# Side-chain substitutions in a minibinder against a Streptomyces PP2C phosphatase

Our target was a PP2C family protein-serine/threonine phosphatase from Streptomyces.

Target sequence: HPDYPLPAAAAVAAVHTPGGLLSIAWSGDARAYLHLDGDSTLRLVTEGHNERRVHGGLGDRHALTACLGAGRDDTETEDRYGHPAVESCRGPARPGRLLLASDGAYEPLDAEHTDAGLAGYLTGPPHEAVRRLVQDAVSRARETSPGPADNATALIAVLP

Starting minibinder: MSELEKKVKELKKKVEEFKEDSDDDSVFMLISPNKKEGTVFDAKPGKGSKVYPYTTEPNAKLYNPKTGKFEKVKGSVEISSN

This is the structural model for those sequences.
Amino acid sequence: HPDYPLPAAAAVAAVHTPGGLLSIAWSGDARAYLHLDGDSTLRLVTEGHNERRVHGGLGDRHALTACLGAGRDDTETEDRYGHPAVESCRGPARPGRLLLASDGAYEPLDAEHTDAGLAGYLTGPPHEAVRRLVQDAVSRARETSPGPADNATALIAVLP
Amino acid sequence: MSELEKKVKELKKKVEEFKEDSDDDSVFMLISPNKKEGTVFDAKPGKGSKVYPYTTEPNAKLYNPKTGKFEKVKGSVEISSN
Repeated sequence: HPDYPLPAAAAVAAVHTPGGLLSIAWSGDARAYLHLDGDSTLRLVTEGHNERRVHGGLGDRHALTACLGAGRDDTETEDRYGHPAVESCRGPARPGRLLLASDGAYEPLDAEHTDAGLAGYLTGPPHEAVRRLVQDAVSRARETSPGPADNATALIAVLP
Repeated sequence: MSELEKKVKELKKKVEEFKEDSDDDSVFMLISPNKKEGTVFDAKPGKGSKVYPYTTEPNAKLYNPKTGKFEKVKGSVEISSN
């Protein structure tokens, strides 16, 4: 049987231990970006679970190959798509800013991660930074597509 | 338990594998269901970290560790540990 009765969700989570590790887990196409203090560049930490990734950059990045609630475990997803259902990475914790973002927030600003201007959204007072990022994402989406813009969600964490 | 809370539980299981068993650990989560449902932030900022969520989602919630409840997000809100 097993109808999977639940709507699926893209998700990203981080655990930060001062002086230790930054660990990031994700499922789907929500993203984590890291902008360390002193660096000029923004690093995309996650690699989305979509057909674009699975087919070497040629597939549809909106067609998810994993998300929370999809019903496949890590083994099944790895067998089918070459990545686990919940993927993770870890590295040294360093001071900086972590951005967690839904596709509505990052797609209008940095869909292909060219970093052509997204790093500038993480500078300045962080409460203003997160608001400007989300508001500009919605505004740009309205300018490039007919109809209502998708909702946009972001979280900036300031890490010591 | 709402369907959104169930999805958060699945991710939290993975997150618990990362923890160093320290009160200083920060946890940050963004769960983005389909576009018609709300988004959940779950943030427990550790010592020295601060969190600034923002969303256009009408039903977005943020876990408040002081109350143990998910609460609606009101614009950009700074969250820090004391």

Every structure and outcome here was predicted by a model, and none was checked by experiment.

## Serine in place of Leu30, leucine in place of Phe41

If tested, a mutant with serine in place of Leu30 and leucine in place of Phe41 would be expected to come out ahead of the starting design. In the binder's first strand, Leu30 had rested against target Leu100, Ala101 and Thr153. Serine gave that up but kept the backbone hydrogen bond to target Val12. In the second strand, Leu41 retained phenylalanine's contact with target Thr153 and let go of Leu155, while binder Val51 gained target Ala157.

Smaller side chains may have relieved crowding, though we could not credit either substitution alone. Both were carried forward as the working design.

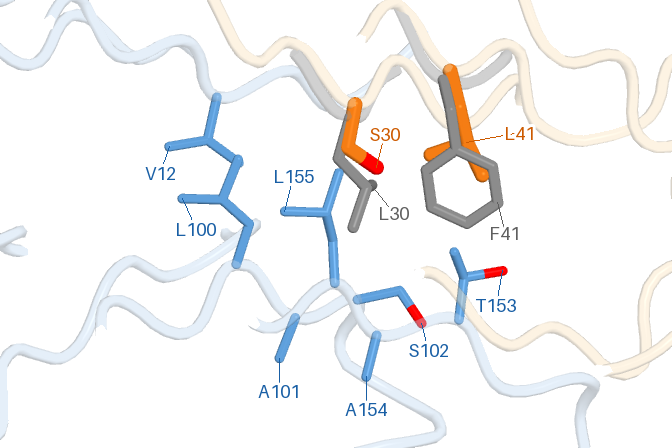
Serine in place of Leu30 and leucine in place of Phe41, with old side chains gray, new ones orange, and target residues, including Val12, Leu100, Thr153 and Leu155, blue. Dashes in these pictures mark polar contacts in a single prediction; the text counts only contacts that most of the models share.

## Phenylalanine in place of Leu4

It was phenylalanine in place of Leu4 that came next, and predicted binding worsened. From the binder's first helix, leucine had touched target loop residues Pro7 and Leu68. The ring found no lasting partner, perhaps being too bulky and rigid for that spot. Leu4 stayed.

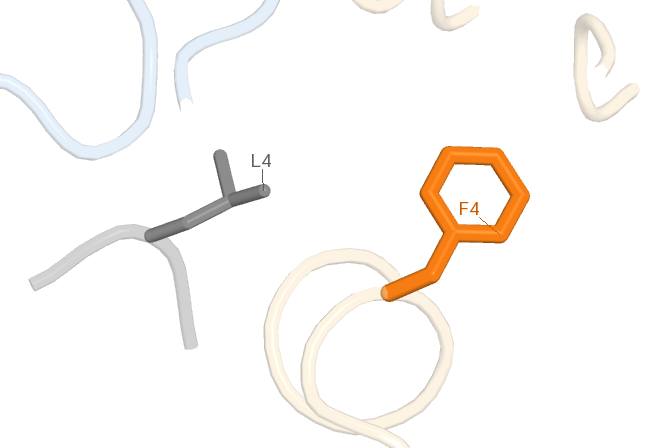
Phenylalanine in place of Leu4, with the old binder laid onto the new pose.

## Isoleucine in place of Thr55

For isoleucine in place of Thr55, the model returned essentially unaltered binding. This third-strand threonine had hydrogen-bonded to target Thr153 and the Ala152 backbone; isoleucine, lacking a hydroxyl, only grazed them. New contacts, including a hydrogen bond from binder Glu57 to target Thr153, may have compensated. The working design kept threonine.

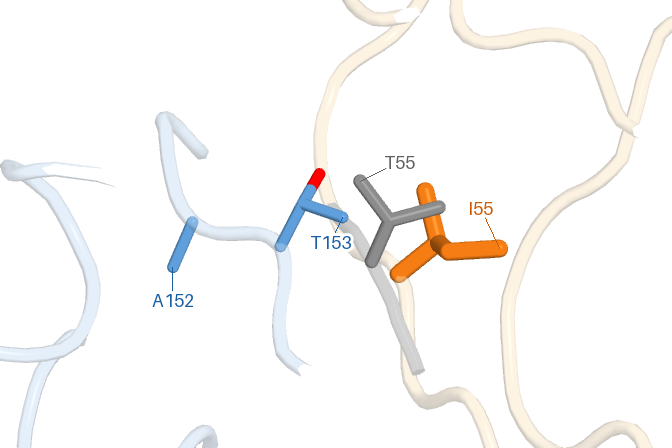
Isoleucine in place of Thr55, beside target Ala152 and Thr153.

## Phenylalanine in place of Tyr52

With phenylalanine in place of Tyr52, computed binding was on par with the working design. Either ring lay against target Pro126, His127 and Val158, and this third-strand position kept its backbone pairing with target Ile156. The hydroxyl therefore seemed dispensable, but the substitution was not adopted.

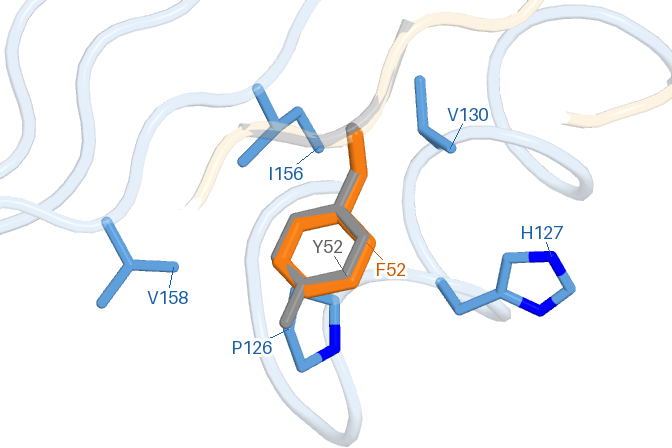
Phenylalanine in place of Tyr52, with target Pro126, His127, Ile156 and Val158.

## Tryptophan in place of Ser32

When binding was examined for tryptophan in place of Ser32, the prediction was a loss relative to the working design. The first strand kept its backbone bond to target Ala10, and the indole reached target Val12, Ala30, Ala101, Ser102 and Thr153, hydrogen-bonding to the last. Yet binder Phe28 lost target Leu155, and binder Val51 lost target Ala157. The large ring may have wedged the surfaces apart, and serine remained.

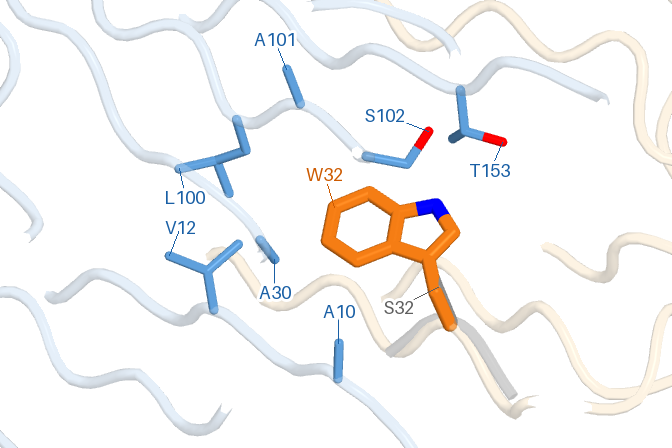
Tryptophan in place of Ser32, among target Ala10, Val12, Ala101, Ser102 and Thr153.

## Tyrosine in place of Thr56

Put to the test, tyrosine in place of Thr56 would be expected to fall far behind the working design. In the loop after the binder's third strand, threonine had hydrogen-bonded to target Asn151 and the backbone of Ala152. The mutant could not be placed reliably, so we could not read its contacts. Plausibly a long aromatic side chain could not reproduce that close polar fit. It was dropped.

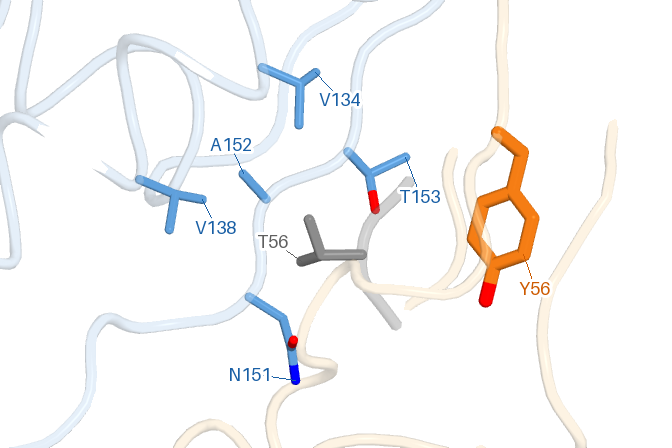
Tyrosine in place of Thr56, laid onto the earlier design's pose near target Asn151, Ala152 and Thr153.

## Threonine in place of Pro33

It was threonine in place of Pro33 that was modelled next, and binding held. This first-strand proline had only brushed target Ala8 and Ala9. Threonine, which has the amide hydrogen that proline lacks, made a backbone bond to target Ala10. But the binder shifted, and its Ser26 and Phe28 lost their backbone bonds to target His16 and Ala14. Pairing at one end of the strand was apparently traded for pairing at the other, and proline stayed.

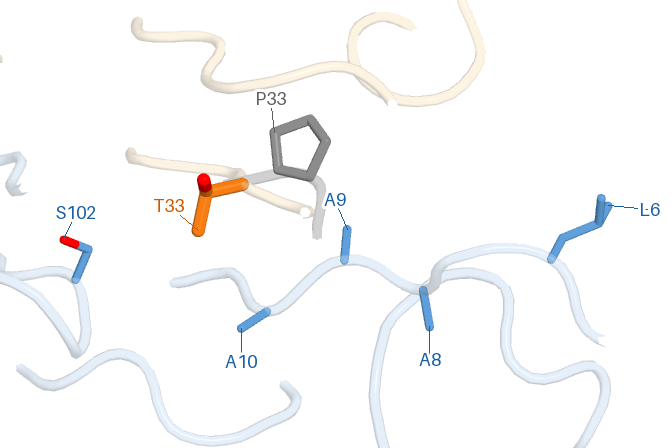
Threonine in place of Pro33, near target Ala8, Ala9 and Ala10.

## Tyrosine in place of Ser30

The model's answer for tyrosine in place of Ser30 was impaired binding. The backbone bond to target Val12 survived, and the ring added contacts with target Val12, Ala30, Ser102 and Thr153, while binder Asn34 stopped resting on target Ala8. As at binder position 32, extra contact did not help, suggesting little room for bulk here. Serine was retained.

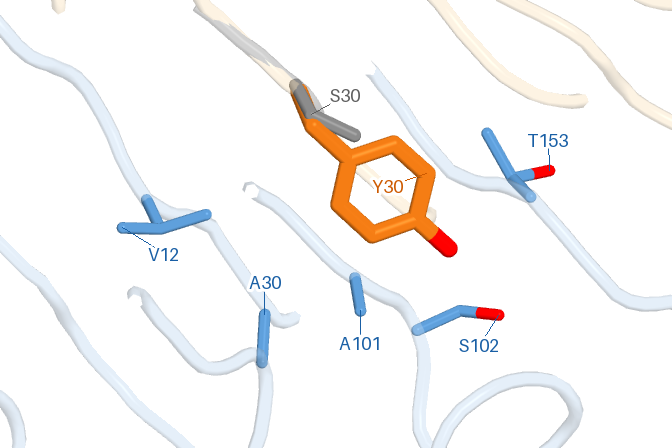
Tyrosine in place of Ser30, against target Val12, Ala30, Ser102 and Thr153.

## Tryptophan in place of Phe28, isoleucine in place of Glu57

With tryptophan in place of Phe28 and isoleucine in place of Glu57, predicted binding was far worse than the working design's. The first-strand indole kept phenylalanine's contacts with target Leu155, Ala157 and Leu159 and added packing against Ala14, His16 and Leu98. The loop isoleucine touched target Asn151, as glutamate had.

Elsewhere, binder Leu11, Asn34 and Val51 lost packing against target Ala13, Ala8 and Ala157, respectively. An oversized ring or the missing carboxylate could have been responsible; the mutant did not separate them. Neither substitution was kept.

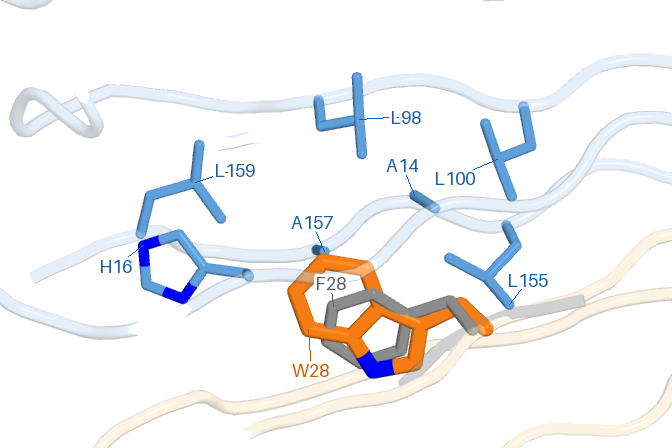
Tryptophan in place of Phe28, with target Ala14, His16, Leu98, Leu155, Ala157 and Leu159.

## Tryptophan in place of Val51

Binding was then computed for tryptophan in place of Val51, and the result was a loss against the working design. From the third strand, tryptophan reached only what valine already had, target Leu155 and Ala157, while binder Phe28 lost its hold on that leucine. The indole probably crowded a patch shared with Phe28, and valine stayed.

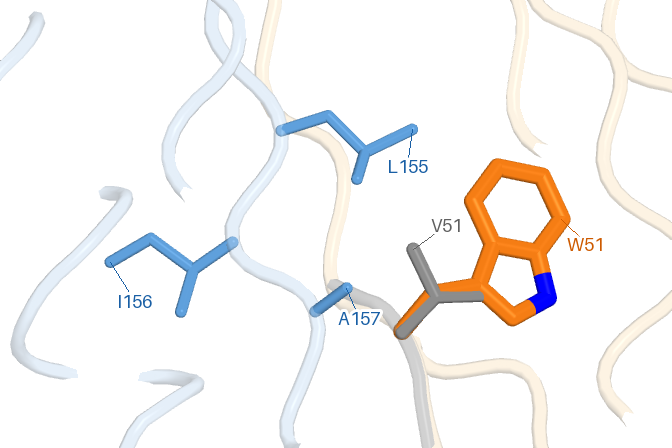
Tryptophan in place of Val51, over target Leu155, Ile156 and Ala157.

## Serine in place of Thr39

In an experiment, serine in place of Thr39 would be expected to trail the working design. Without its methyl group, this loop residue exchanged packing against target Thr153 for a hydrogen bond to it. Binder Lys14 gained a salt bridge to target Asp74, but binder Phe18, Asp25 and Ser26 lost contacts with target Val15, Thr17 and His16. These scattered changes pointed to no single cause. Threonine remained.

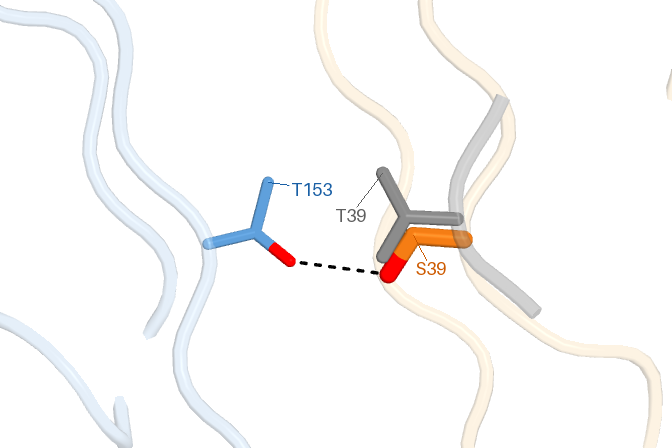
Serine in place of Thr39, beside target Thr153.

## Lysine in place of Met29, tyrosine in place of Phe70

It was lysine in place of Met29, with tyrosine in place of Phe70, that followed, and predicted binding worsened greatly. The first-strand methionine had lain against target Ala13; lysine made no stable contact, and the binder sat differently. Position 70, in the binder's fifth strand, did not engage the target with either ring. A charge at a nonpolar contact was the likelier cause, though it was never isolated. Both substitutions were discarded.

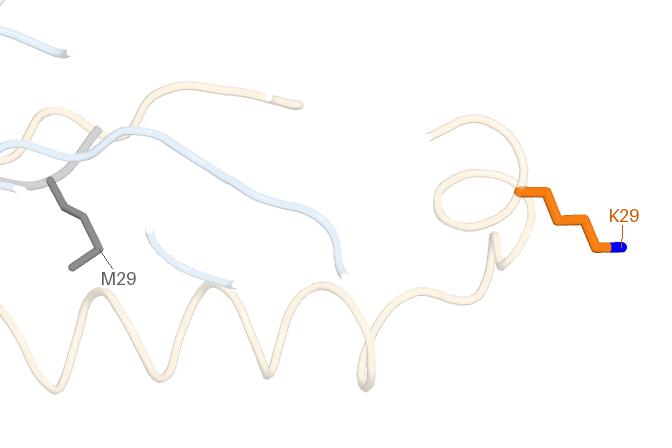
Lysine in place of Met29, with the old binder laid onto the new pose.

## Aspartate in place of Glu5

The model reported about the same binding for aspartate in place of Glu5. Neither acid made lasting contact with the target from this first-helix position, so shortening the side chain presumably had little to disturb. The working design kept glutamate.

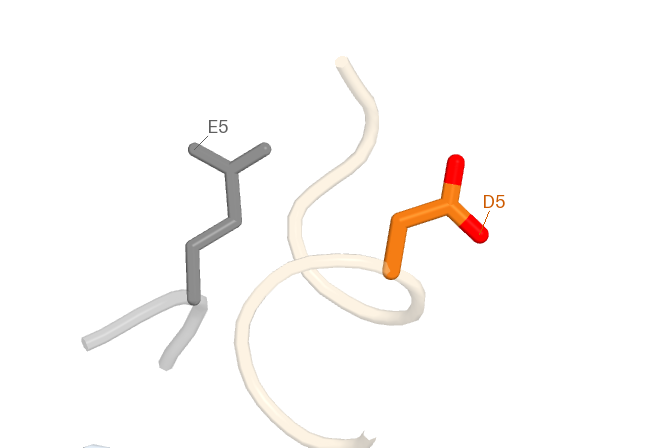
Aspartate in place of Glu5, with the old binder superposed on the new pose.

## Phenylalanine in place of Leu11

With phenylalanine in place of Leu11, modelled binding was better than that of the working design. This first-helix leucine had touched target Ala13 and Ala25. The ring kept both and extended to target Ala11, Val12, Trp26, Leu68 and Val86. Nearby, binder Lys7 gained target Gly69, and binder Val15 moved from target Val15 to Ala13. The target's small alanines likely left room that a broad ring filled well. This mutant became the working design.

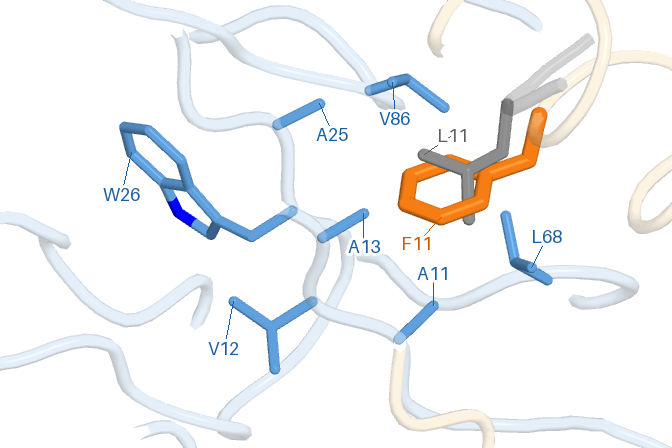
Phenylalanine in place of Leu11, among target Ala11, Ala13, Ala25, Trp26, Leu68 and Val86.

## Leucine in place of Pro53

When binding was examined for leucine in place of Pro53, the prediction was a gain over the working design. Proline had only skimmed target Val130, Ala154 and Leu155, whereas leucine settled against Leu155. Binder Phe28 lost that same contact, so losing it was not always costly, and binder Glu57 gained a hydrogen bond to target Thr153. Leucine may have offered both better nonpolar packing and a backbone better suited to the third strand. It was carried forward.

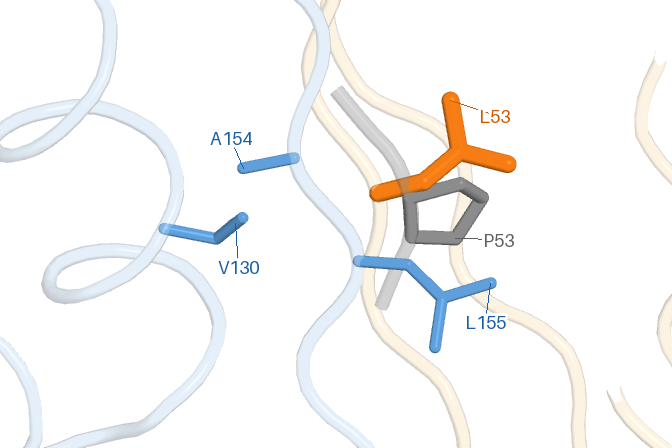
Leucine in place of Pro53, near target Val130, Ala154 and Leu155.

## Phe11, Ser30, Leu41 and Leu53 together

The best design combined phenylalanine in place of Leu11, serine in place of Leu30, and leucines in place of Phe41 and Pro53. It was predicted to bind far better than the start, with a confidently modelled interface.

Final sequence: MSELEKKVKEFKKKVEEFKEDSDDDSVFMSISPNKKEGTVLDAKPGKGSKVYLYTTEPNAKLYNPKTGKFEKVKGSVEISSN

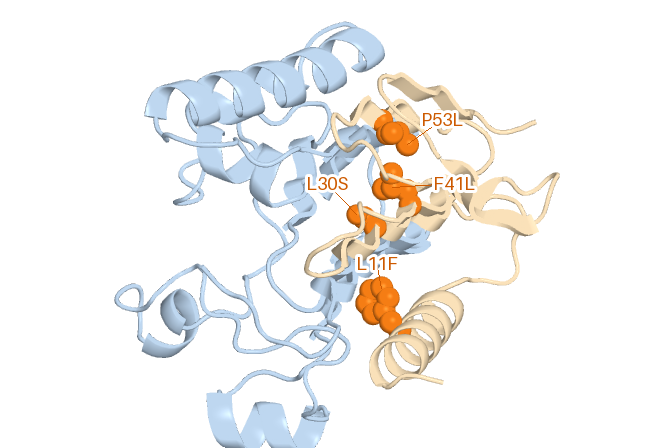
The final complex, with the target pale blue, the binder pale orange, and side chains that differ from the start as orange spheres.

So what did this target want? The predictions favored backbone pairing along two stretches: binder Ser26 to Asn34 with target His16 to Ala8, and binder Lys50 to Thr56 with target Val158 to Ala152. On the binder's helix, they favored leucine at 4 and phenylalanine at 11. Across its sheet, they favored serines at 30 and 32, moderate nonpolar side chains at 29, 41, 51 and 53, and aromatic rings at 28 and 52, although 28, 29 and 41 changed only in paired substitutions. In the loops, threonine was preferred at 39 and 56. Binder Phe18 and Tyr54 also carried the interface but were never varied.

The predictions disfavored large rings at binder positions 4, 30, 32, 51 and especially 56, and, less certainly, tryptophan at 28, lysine at 29 and isoleucine at 57. Added bulk seemed to pay only where the target had room for it.